User: The target is a nuclear transport factor 2 family protein from Actinomycetes: MSESAESAEPAESAEAVGSKYAVAETCTRMAVHADRREWELLRGLFAEKVLLDYTSLTGGAPAQLTPQEIADAWSATLGGYDATQHLITNQLVETDGDRAVCTASFQATHRLATAHGTPLWTLGGDYRWELTRSGGRWLIHTVVMTATWGKGNQDLPVQAAARR
The starting nanobody, numbered sequentially, is: QVQLVESGGGLVQPRGSLRLSCAASGFKFGIGFMSWYRQAPGKEREMVSTINYFGDYTNYSDSVKGRFTISRDNAKNTVYLHMNSLKPEDTAVYYCNAVSMFGNPWGQGTQVTVSS

Predicted complex (target, then binder):
């Protein structure tokens, strides 16, 4: 006999699932390429203009940047460390046509072997990415980083910057 | 064009007080950390104090702890160093440093002289 299944929410299509995977991978690649200093690959993830909101750490107002400006800033910021590692977890993706939002948790550990004090500093918090699909690829046009905690040598950013 | 301008230095007697200011301008983005360093003649530059953007982390060198206080006014992008109980050993050029996404500039310095 019959059974129809009742669903309060429609099942996601194969295309929607594939898009969510591609969006999540794109956002994760932002962290991977920054940590590996792969600046050309990093630039390829972004739209022509990107709203970057790191105000939870730096204050001020969000800035509109080109991909090259982002690569230059992060090269300078991260370049003072011997190593950085961003762990991206808890990705949640929502898509609506050619638009997407990805949220995640992160922990970013920075290492400077010559530090005064301990050589490690870890920043934790959340990311929000907003993306648009263009030319068959998802491109990031907004990045919001919300820093909520830190652990280790909180002077490390100052020490890394002072060496440059 | 990013600039840091220190002010408030001068000549002061032992056990006196001074307030240094460092105003930042030309930043496209906010400034996450602001720090004071000092350099006495013939010595290497040394950290004096640092503060993060929100003021919930501060640090001081042992030589100034308990006597100096760092603070910041984010509406003005200005950091302050309140120096109390000054000693001749505090005589130096005091420099401001900022850590930002678009550079880590230094100011030109302001002279503090504590007479003996």
């Amino acid at each position: 006999m019959s059974e129809s299944a009742e669903s309060a929410e429609p099942a996601e299509s194969a295309e929607a699932v594939g898009s969510k995977y591609a969006v999540a991978e794109t956002c994760t690649r932002m962290a991977v390429h920054a940590d590996r200093r792969e600046w050309e690959l990093l630039r390829g993830l972004f739209a022509e203009k990107v709203l970057l909101d790191y105000t939870s750490l730096t204050g001020g107002a969000p800035a509109q940047l080109t991909p090259q400006e982002i690569a230059d800033a992060w090269s300078a910021t991260l370049g003072g460390y011997d190593a950085t590692q961003h762990l991206i977890t808890n990705q949640l993706v929502e898509t609506d046509g050619d638009r997407a939002v990805c949220t995640a948790s992160f922990q970013a550990t920075h290492r400077l072997a010559t530090a005064h004090g301990t050589p490690l500093w870890t920043l934790g918090g959340d990311y929000r990415w907003e993306l648009t699909r263009s030319g068959g690829r998802w491109l990031i046009h907004t990045v919001v980083m919300t820093a909520t905690w830190g652990k280790g040598n909180q002077d490390l950013p100052v020490q890394a910057a002072a060496r440059r | 064009q990013v600039q840091l301008v220190e002010s408030g230095g001068g000549l002061v007697q032992p056990r006196g007080s001074l307030r240094l200011s460092c105003a930042a301008s030309g930043f496209k983005f906010g400034i996450g950390f602001m720090s004071w360093y000092r350099q006495a003649p013939g010595k290497e530059r040394e950290m004096v104090s640092t503060i993060n953007y929100f003021g919930d982390y501060t640090n001081y060198s042992d030589s100034v702890k308990g006597r100096f206080t760092i603070s910041r006014d984010n509406a003005k992008n200005t950091v302050y160093l309140h120096m109390n109980s000054l000693k001749p050993e505090d005589t130096a050029v005091y420099y401001c440093n900022a850590v930002s996404m678009f550079g880590n500039p230094w100011g030109q310095g302001t002279q503090v002289t504590v007479s003996s």

Reply: All structures and binding effects here are predictions, not measurements of synthesized binders.

User: The binder's CDR3 Val99 rests against target Val158 and Ala161. Should leucine in place of Val99 go into affinity maturation?

Reply: No; predicted binding drops sharply, and no reliable pose emerges. Leucine's longer reach may crowd this helix.

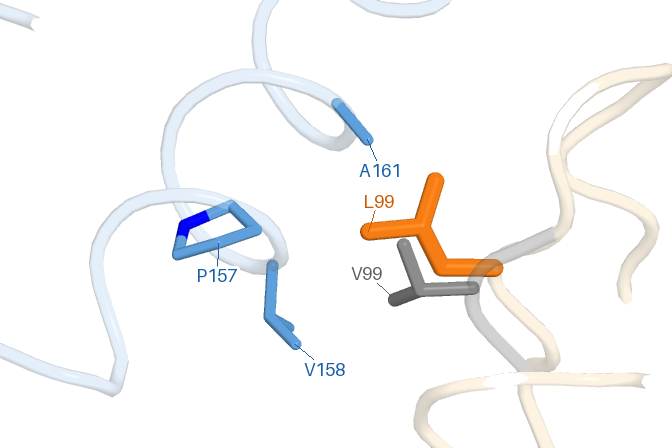
Leucine in place of Val99 near target Val158 and Ala161, with the old side chain gray, the new orange and target residues blue. These views use one predicted model apiece and draw its polar contacts as dashes; the text goes by what most predictions agree on, which may be fewer bonds.

User: Phe29 touches target Ala63, while Tyr57 contacts target Gln154 and hydrogen-bonds to Asp155. Would tryptophan in place of Phe29, plus glutamine in place of Tyr57, mature affinity?

Reply: No, predicted affinity erodes badly. The pose is uncertain, and either swap could be responsible.

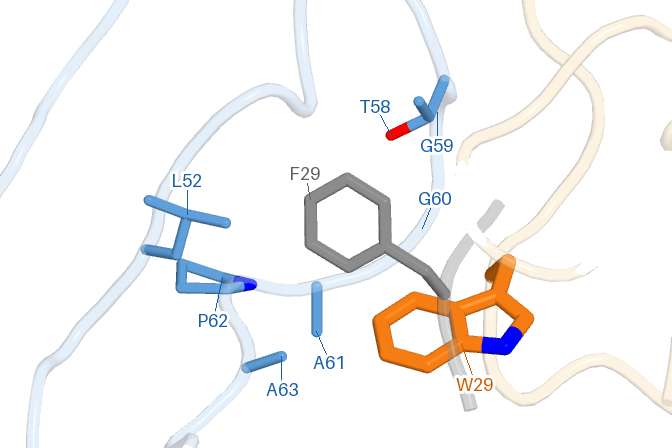
Tryptophan in place of Phe29 near target Ala61 and Ala63.

User: Val99 and Asn104 both touch target Ala161. What happens with lysine in place of Val99 and histidine in place of Asn104?

Reply: Predicted affinity falls steeply, with no dependable pose. A charge beside nonpolar target residues may be costly, but histidine's effect cannot be separated.

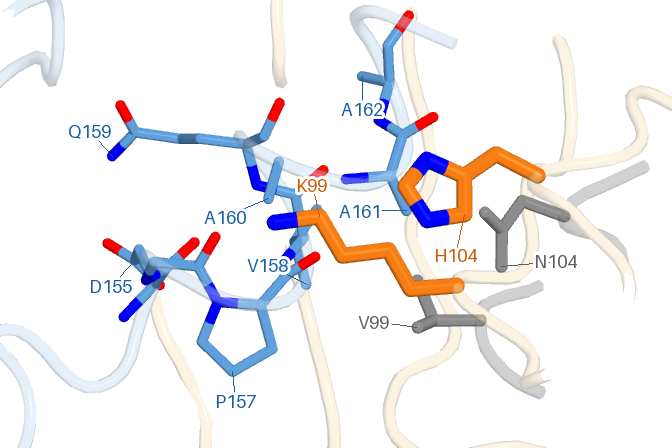
Lysine in place of Val99 and histidine in place of Asn104, overlaid on the earlier pose near target Val158 and Ala161.

User: CDR1's Ile31 forms a backbone hydrogen bond with target Thr58. Is the binder stronger or weaker with tyrosine in place of Ile31?

Reply: Weaker, as modelled. Tyrosine only grazes Thr58, and the binder's Phe102 shifts from target Ala73 to Ala63. The ring seems to add bulk without useful packing.

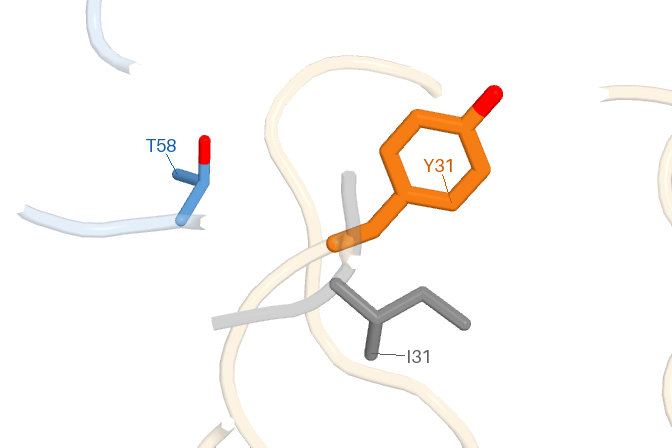
Tyrosine in place of Ile31 near target Thr58.

User: Phe29 meets target Ala63, and Phe102 meets target Leu65 and Ala73. Should alanine in place of Phe29 and methionine in place of Phe102 go forward?

Reply: Yes; together they boost predicted binding and become the running best. Neither makes much contact, but the binder's Tyr53 and Phe54 gain target Gly60 and Gly59 respectively, and Asn104 hydrogen-bonds to target Ala76's backbone. Ile31 loses its backbone bond, and Tyr57 its packing on target Asp155. Shedding bulk may let the loops settle, though neither swap can be credited alone.

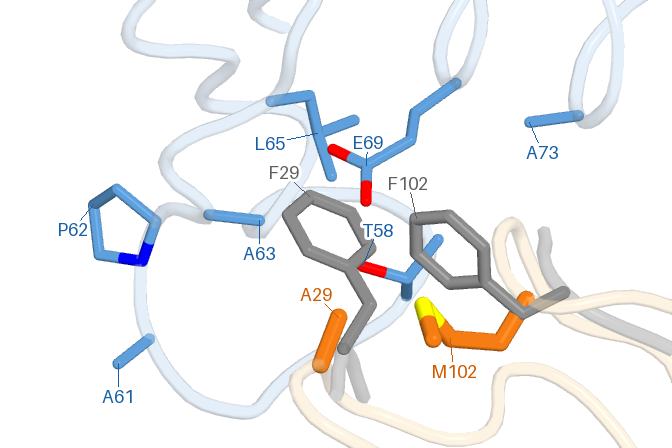
Alanine in place of Phe29 and methionine in place of Phe102 near target Ala63, Leu65 and Ala73.

User: Phe33 covers target Pro157 and Val158; Ser35 brushes Val158. Would threonine in place of Phe33 and alanine in place of Ser35 mature affinity?

Reply: No, computed affinity erodes. Both touch Val158, but position 33 loses Pro157, and the new glycine contacts disappear. Losing the broad ring may matter, though the swaps are not separated.

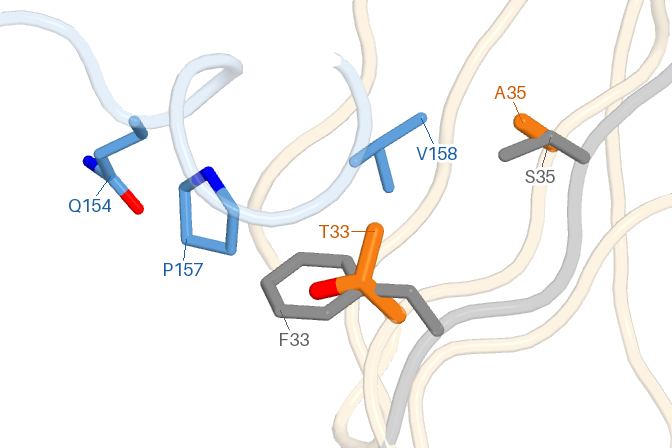
Threonine in place of Phe33 and alanine in place of Ser35 near target Pro157 and Val158.

User: CDR2's Asn59 hydrogen-bonds to target Asp155. What does isoleucine in place of Asn59 do?

Reply: Predicted affinity falls. Isoleucine touches Asp155 but cannot hydrogen-bond through its side chain, and the binder's Tyr57 loses its bond too. The carboxylate probably needs a polar partner.

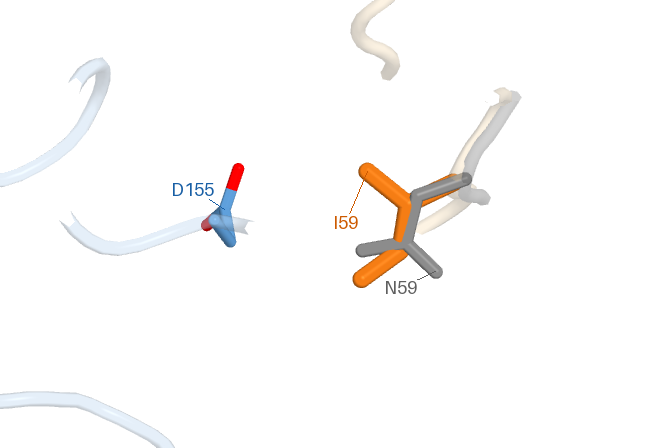
Isoleucine in place of Asn59 near target Asp155.

User: Tyr57 lies against target Gln154 and hydrogen-bonds to Asp155. Stronger or weaker with serine in place of Tyr57?

Reply: Much weaker, in the prediction. Serine hardly reaches Gln154, and the binder's Val99 loses target Val158. A hydroxyl without the ring's reach and surface seems insufficient.

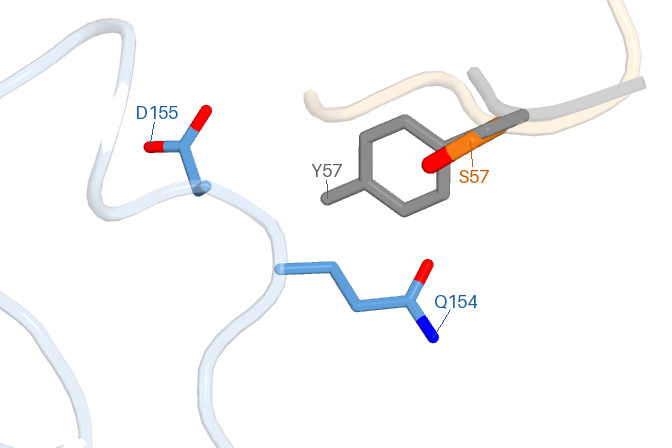
Serine in place of Tyr57 near target Gln154 and Asp155.

User: Gly32 skims target Leu57 and Thr58, and Asn59 bonds to target Asp155. Should phenylalanine in place of Gly32, with isoleucine in place of Asn59, advance?

Reply: No; the pair undermines predicted binding. Phenylalanine packs against Leu57 and Thr58, but both hydrogen bonds to Asp155 vanish again. Isoleucine alone is already unfavorable, so the ring's effect is unclear.

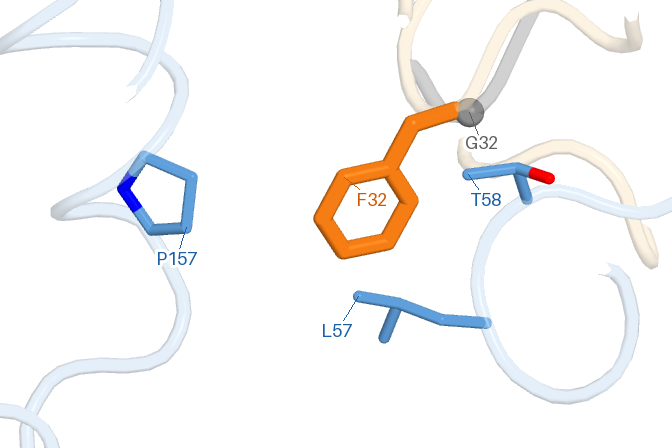
Phenylalanine in place of Gly32 near target Leu57, Thr58 and Pro157.

User: Asn52 has no stable contact; Tyr53 spans target Thr58 to Gly60, hydrogen-bonding to Gly60's backbone. Would methionine in place of Asn52 and histidine in place of Tyr53 mature affinity?

Reply: No, modelled affinity declines. Methionine only brushes the target, histidine gains target Leu57 but loses Gly60, and the binder's Phe54 shifts toward target Leu123 and Ala147. The lost hydrogen bond may contribute, but either swap could be at fault.

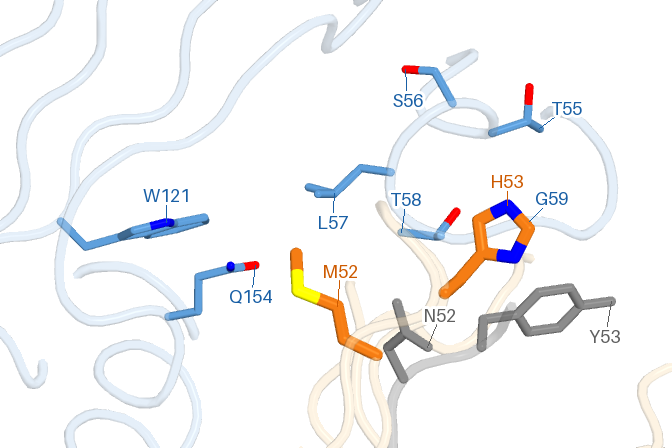
Methionine in place of Asn52 and histidine in place of Tyr53 near target Leu57, Gly59 and Trp121.

User: Starting from those same Tyr53 contacts, what happens with leucine in place of Tyr53?

Reply: Predicted affinity plunges, leaving no trustworthy pose. The target's exposed glycine backbone probably suits a flat ring bearing a hydrogen-bond donor, and leucine offers neither.

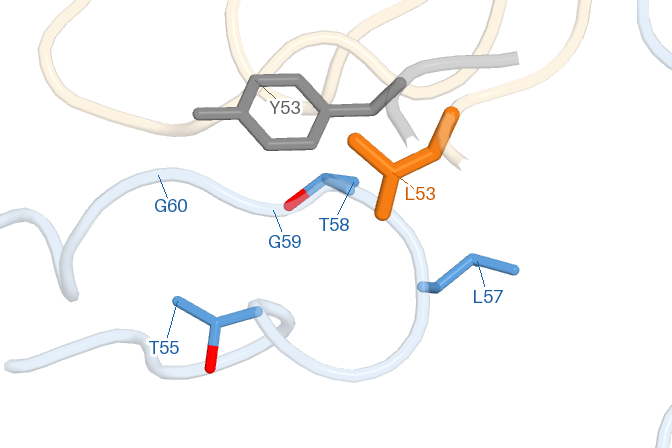
Leucine in place of Tyr53 near target Thr58, Gly59 and Gly60.

User: Thr50 grazes target Val158. Stronger or weaker with asparagine in place of Thr50?

Reply: Neither; predicted binding is comparable, so the running best stands. Asparagine contacts Val158 and hydrogen-bonds to target Asp155, but the binder's Tyr57 loses its own bond there and Trp106 loses target Ala162. Gains and losses apparently cancel.

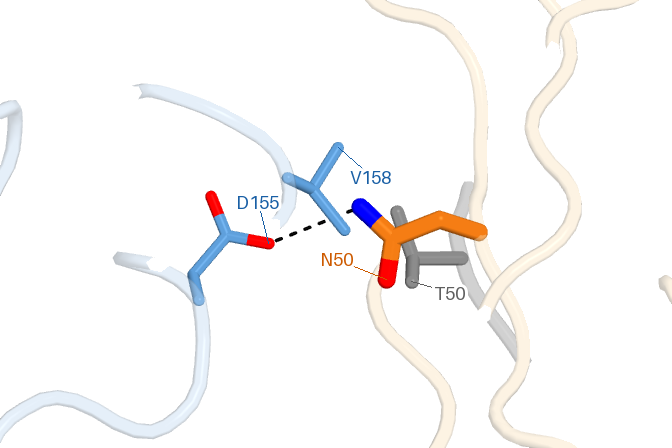
Asparagine in place of Thr50 near target Asp155 and Val158.

User: Asn59 still hydrogen-bonds to target Asp155. Should lysine in place of Asn59 advance?

Reply: Yes; predicted binding improves, making this the running best. Lysine forms a salt bridge with Asp155, the binder's Tyr57 trades its hydrogen bond there for packing, and Phe54 gains target Leu57. Charge pairing likely explains why lysine outdoes asparagine and isoleucine.

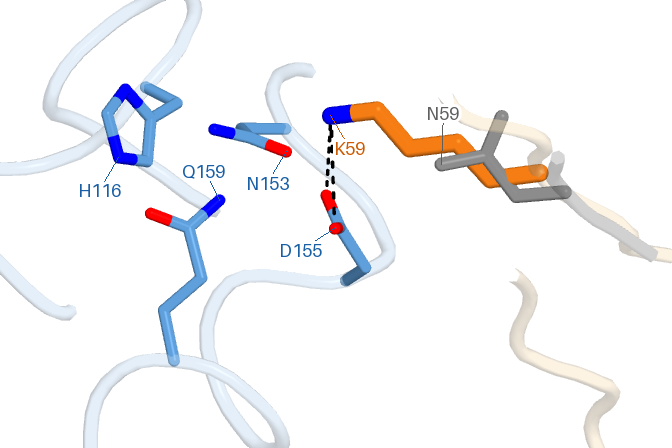
Lysine in place of Asn59 near target Asp155.

User: Phe54 sits against target Ser56, Leu57 and Gly59. Would histidine in place of Phe54 mature affinity?

Reply: No, predicted affinity erodes. Histidine holds no lasting contact, and gains elsewhere do not compensate. The smaller, more polar ring probably suits Leu57 poorly.

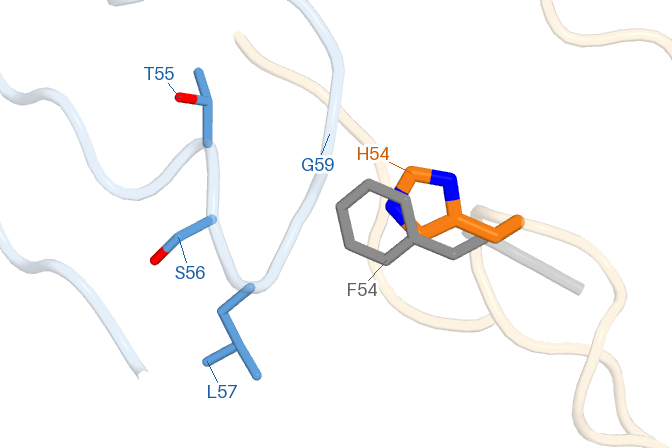
Histidine in place of Phe54 near target Ser56, Leu57 and Gly59.

User: Asn104 leans on target Ala161. What happens with glycine in place of Asn104?

Reply: Computed affinity falls. That contact disappears, as does the packing of the binder's Tyr57 on target Asp155. Glycine may also loosen CDR3.

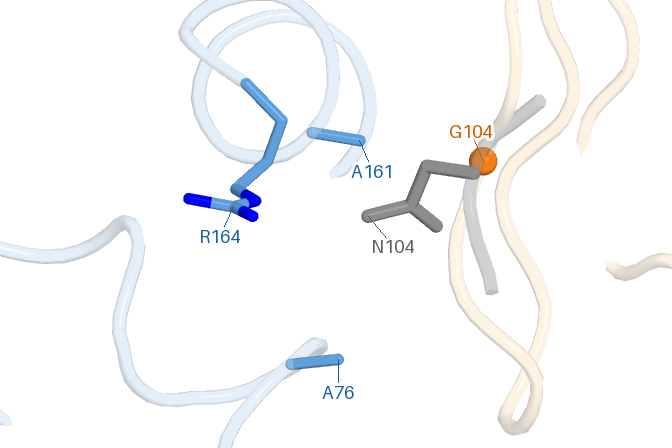
Glycine in place of Asn104 near target Ala76 and Ala161.

User: Gly32 just skims target Thr58. Stronger or weaker with phenylalanine in place of Gly32, now alongside Lys59?

Reply: Stronger, by prediction, and it becomes the running best. The ring nestles against target Leu57, Thr58, Trp121 and Pro157, probably filling a largely nonpolar space that glycine leaves empty. This suggests isoleucine masked its benefit earlier, although Lys59 may also help it fit.

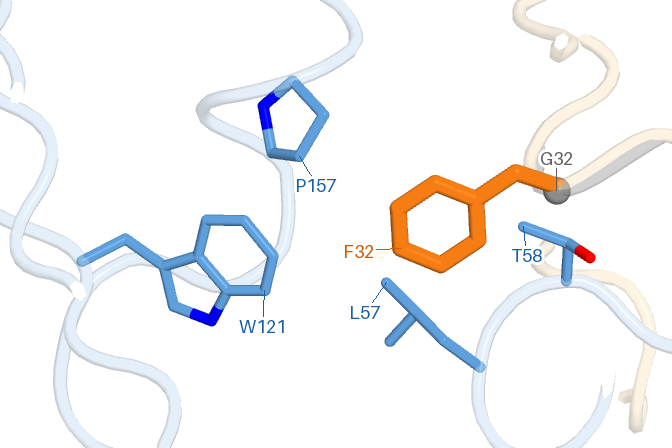
Phenylalanine in place of Gly32 near target Leu57, Thr58, Trp121 and Pro157.

User: Which design is best overall?

Reply: This one, carrying Ala29, Phe32, Lys59 and Met102, has a confidently modelled interface and is predicted to bind far better than the start: QVQLVESGGGLVQPRGSLRLSCAASGFKAGIFFMSWYRQAPGKEREMVSTINYFGDYTKYSDSVKGRFTISRDNAKNTVYLHMNSLKPEDTAVYYCNAVSMMGNPWGQGTQVTVSS

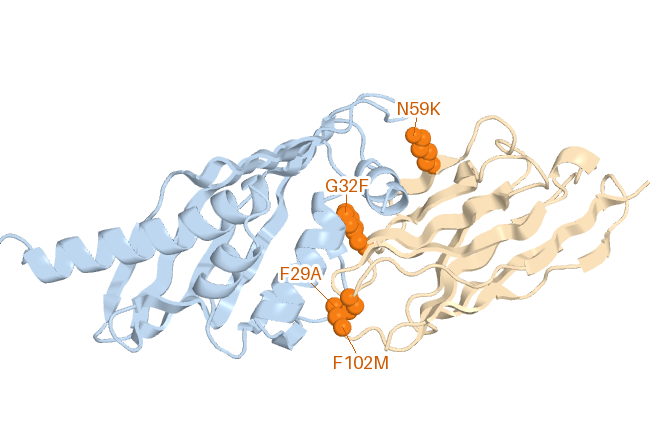
The final complex, with the target pale blue, the binder pale orange and changed side chains as orange spheres.

User: What does this target want from a binder?

Reply: The predictions favor aromatic rings at the binder's positions 32 and 33, covering target Leu57, Trp121, Pro157 and Val158. In CDR2, they favor Tyr53 and Phe54 along target Ser56 to Gly60, Tyr57 against target Gln154 and Asp155, and positively charged Lys59 paired with Asp155.

Compact Val99 and Asn104 suit the target helix around Ala161, with framework Tyr37 and Trp106 touching target Ala162 and Met101 reaching target Leu52 and Trp74. Ala29 and Met102 are supported only as a pair, while position 50 accepts threonine or asparagine.

The predictions argue against a longer side chain at 99, tyrosine at 31, a nonpolar residue at 59, glycine at 104, and smaller replacements for the rings at 53, 54 and 57.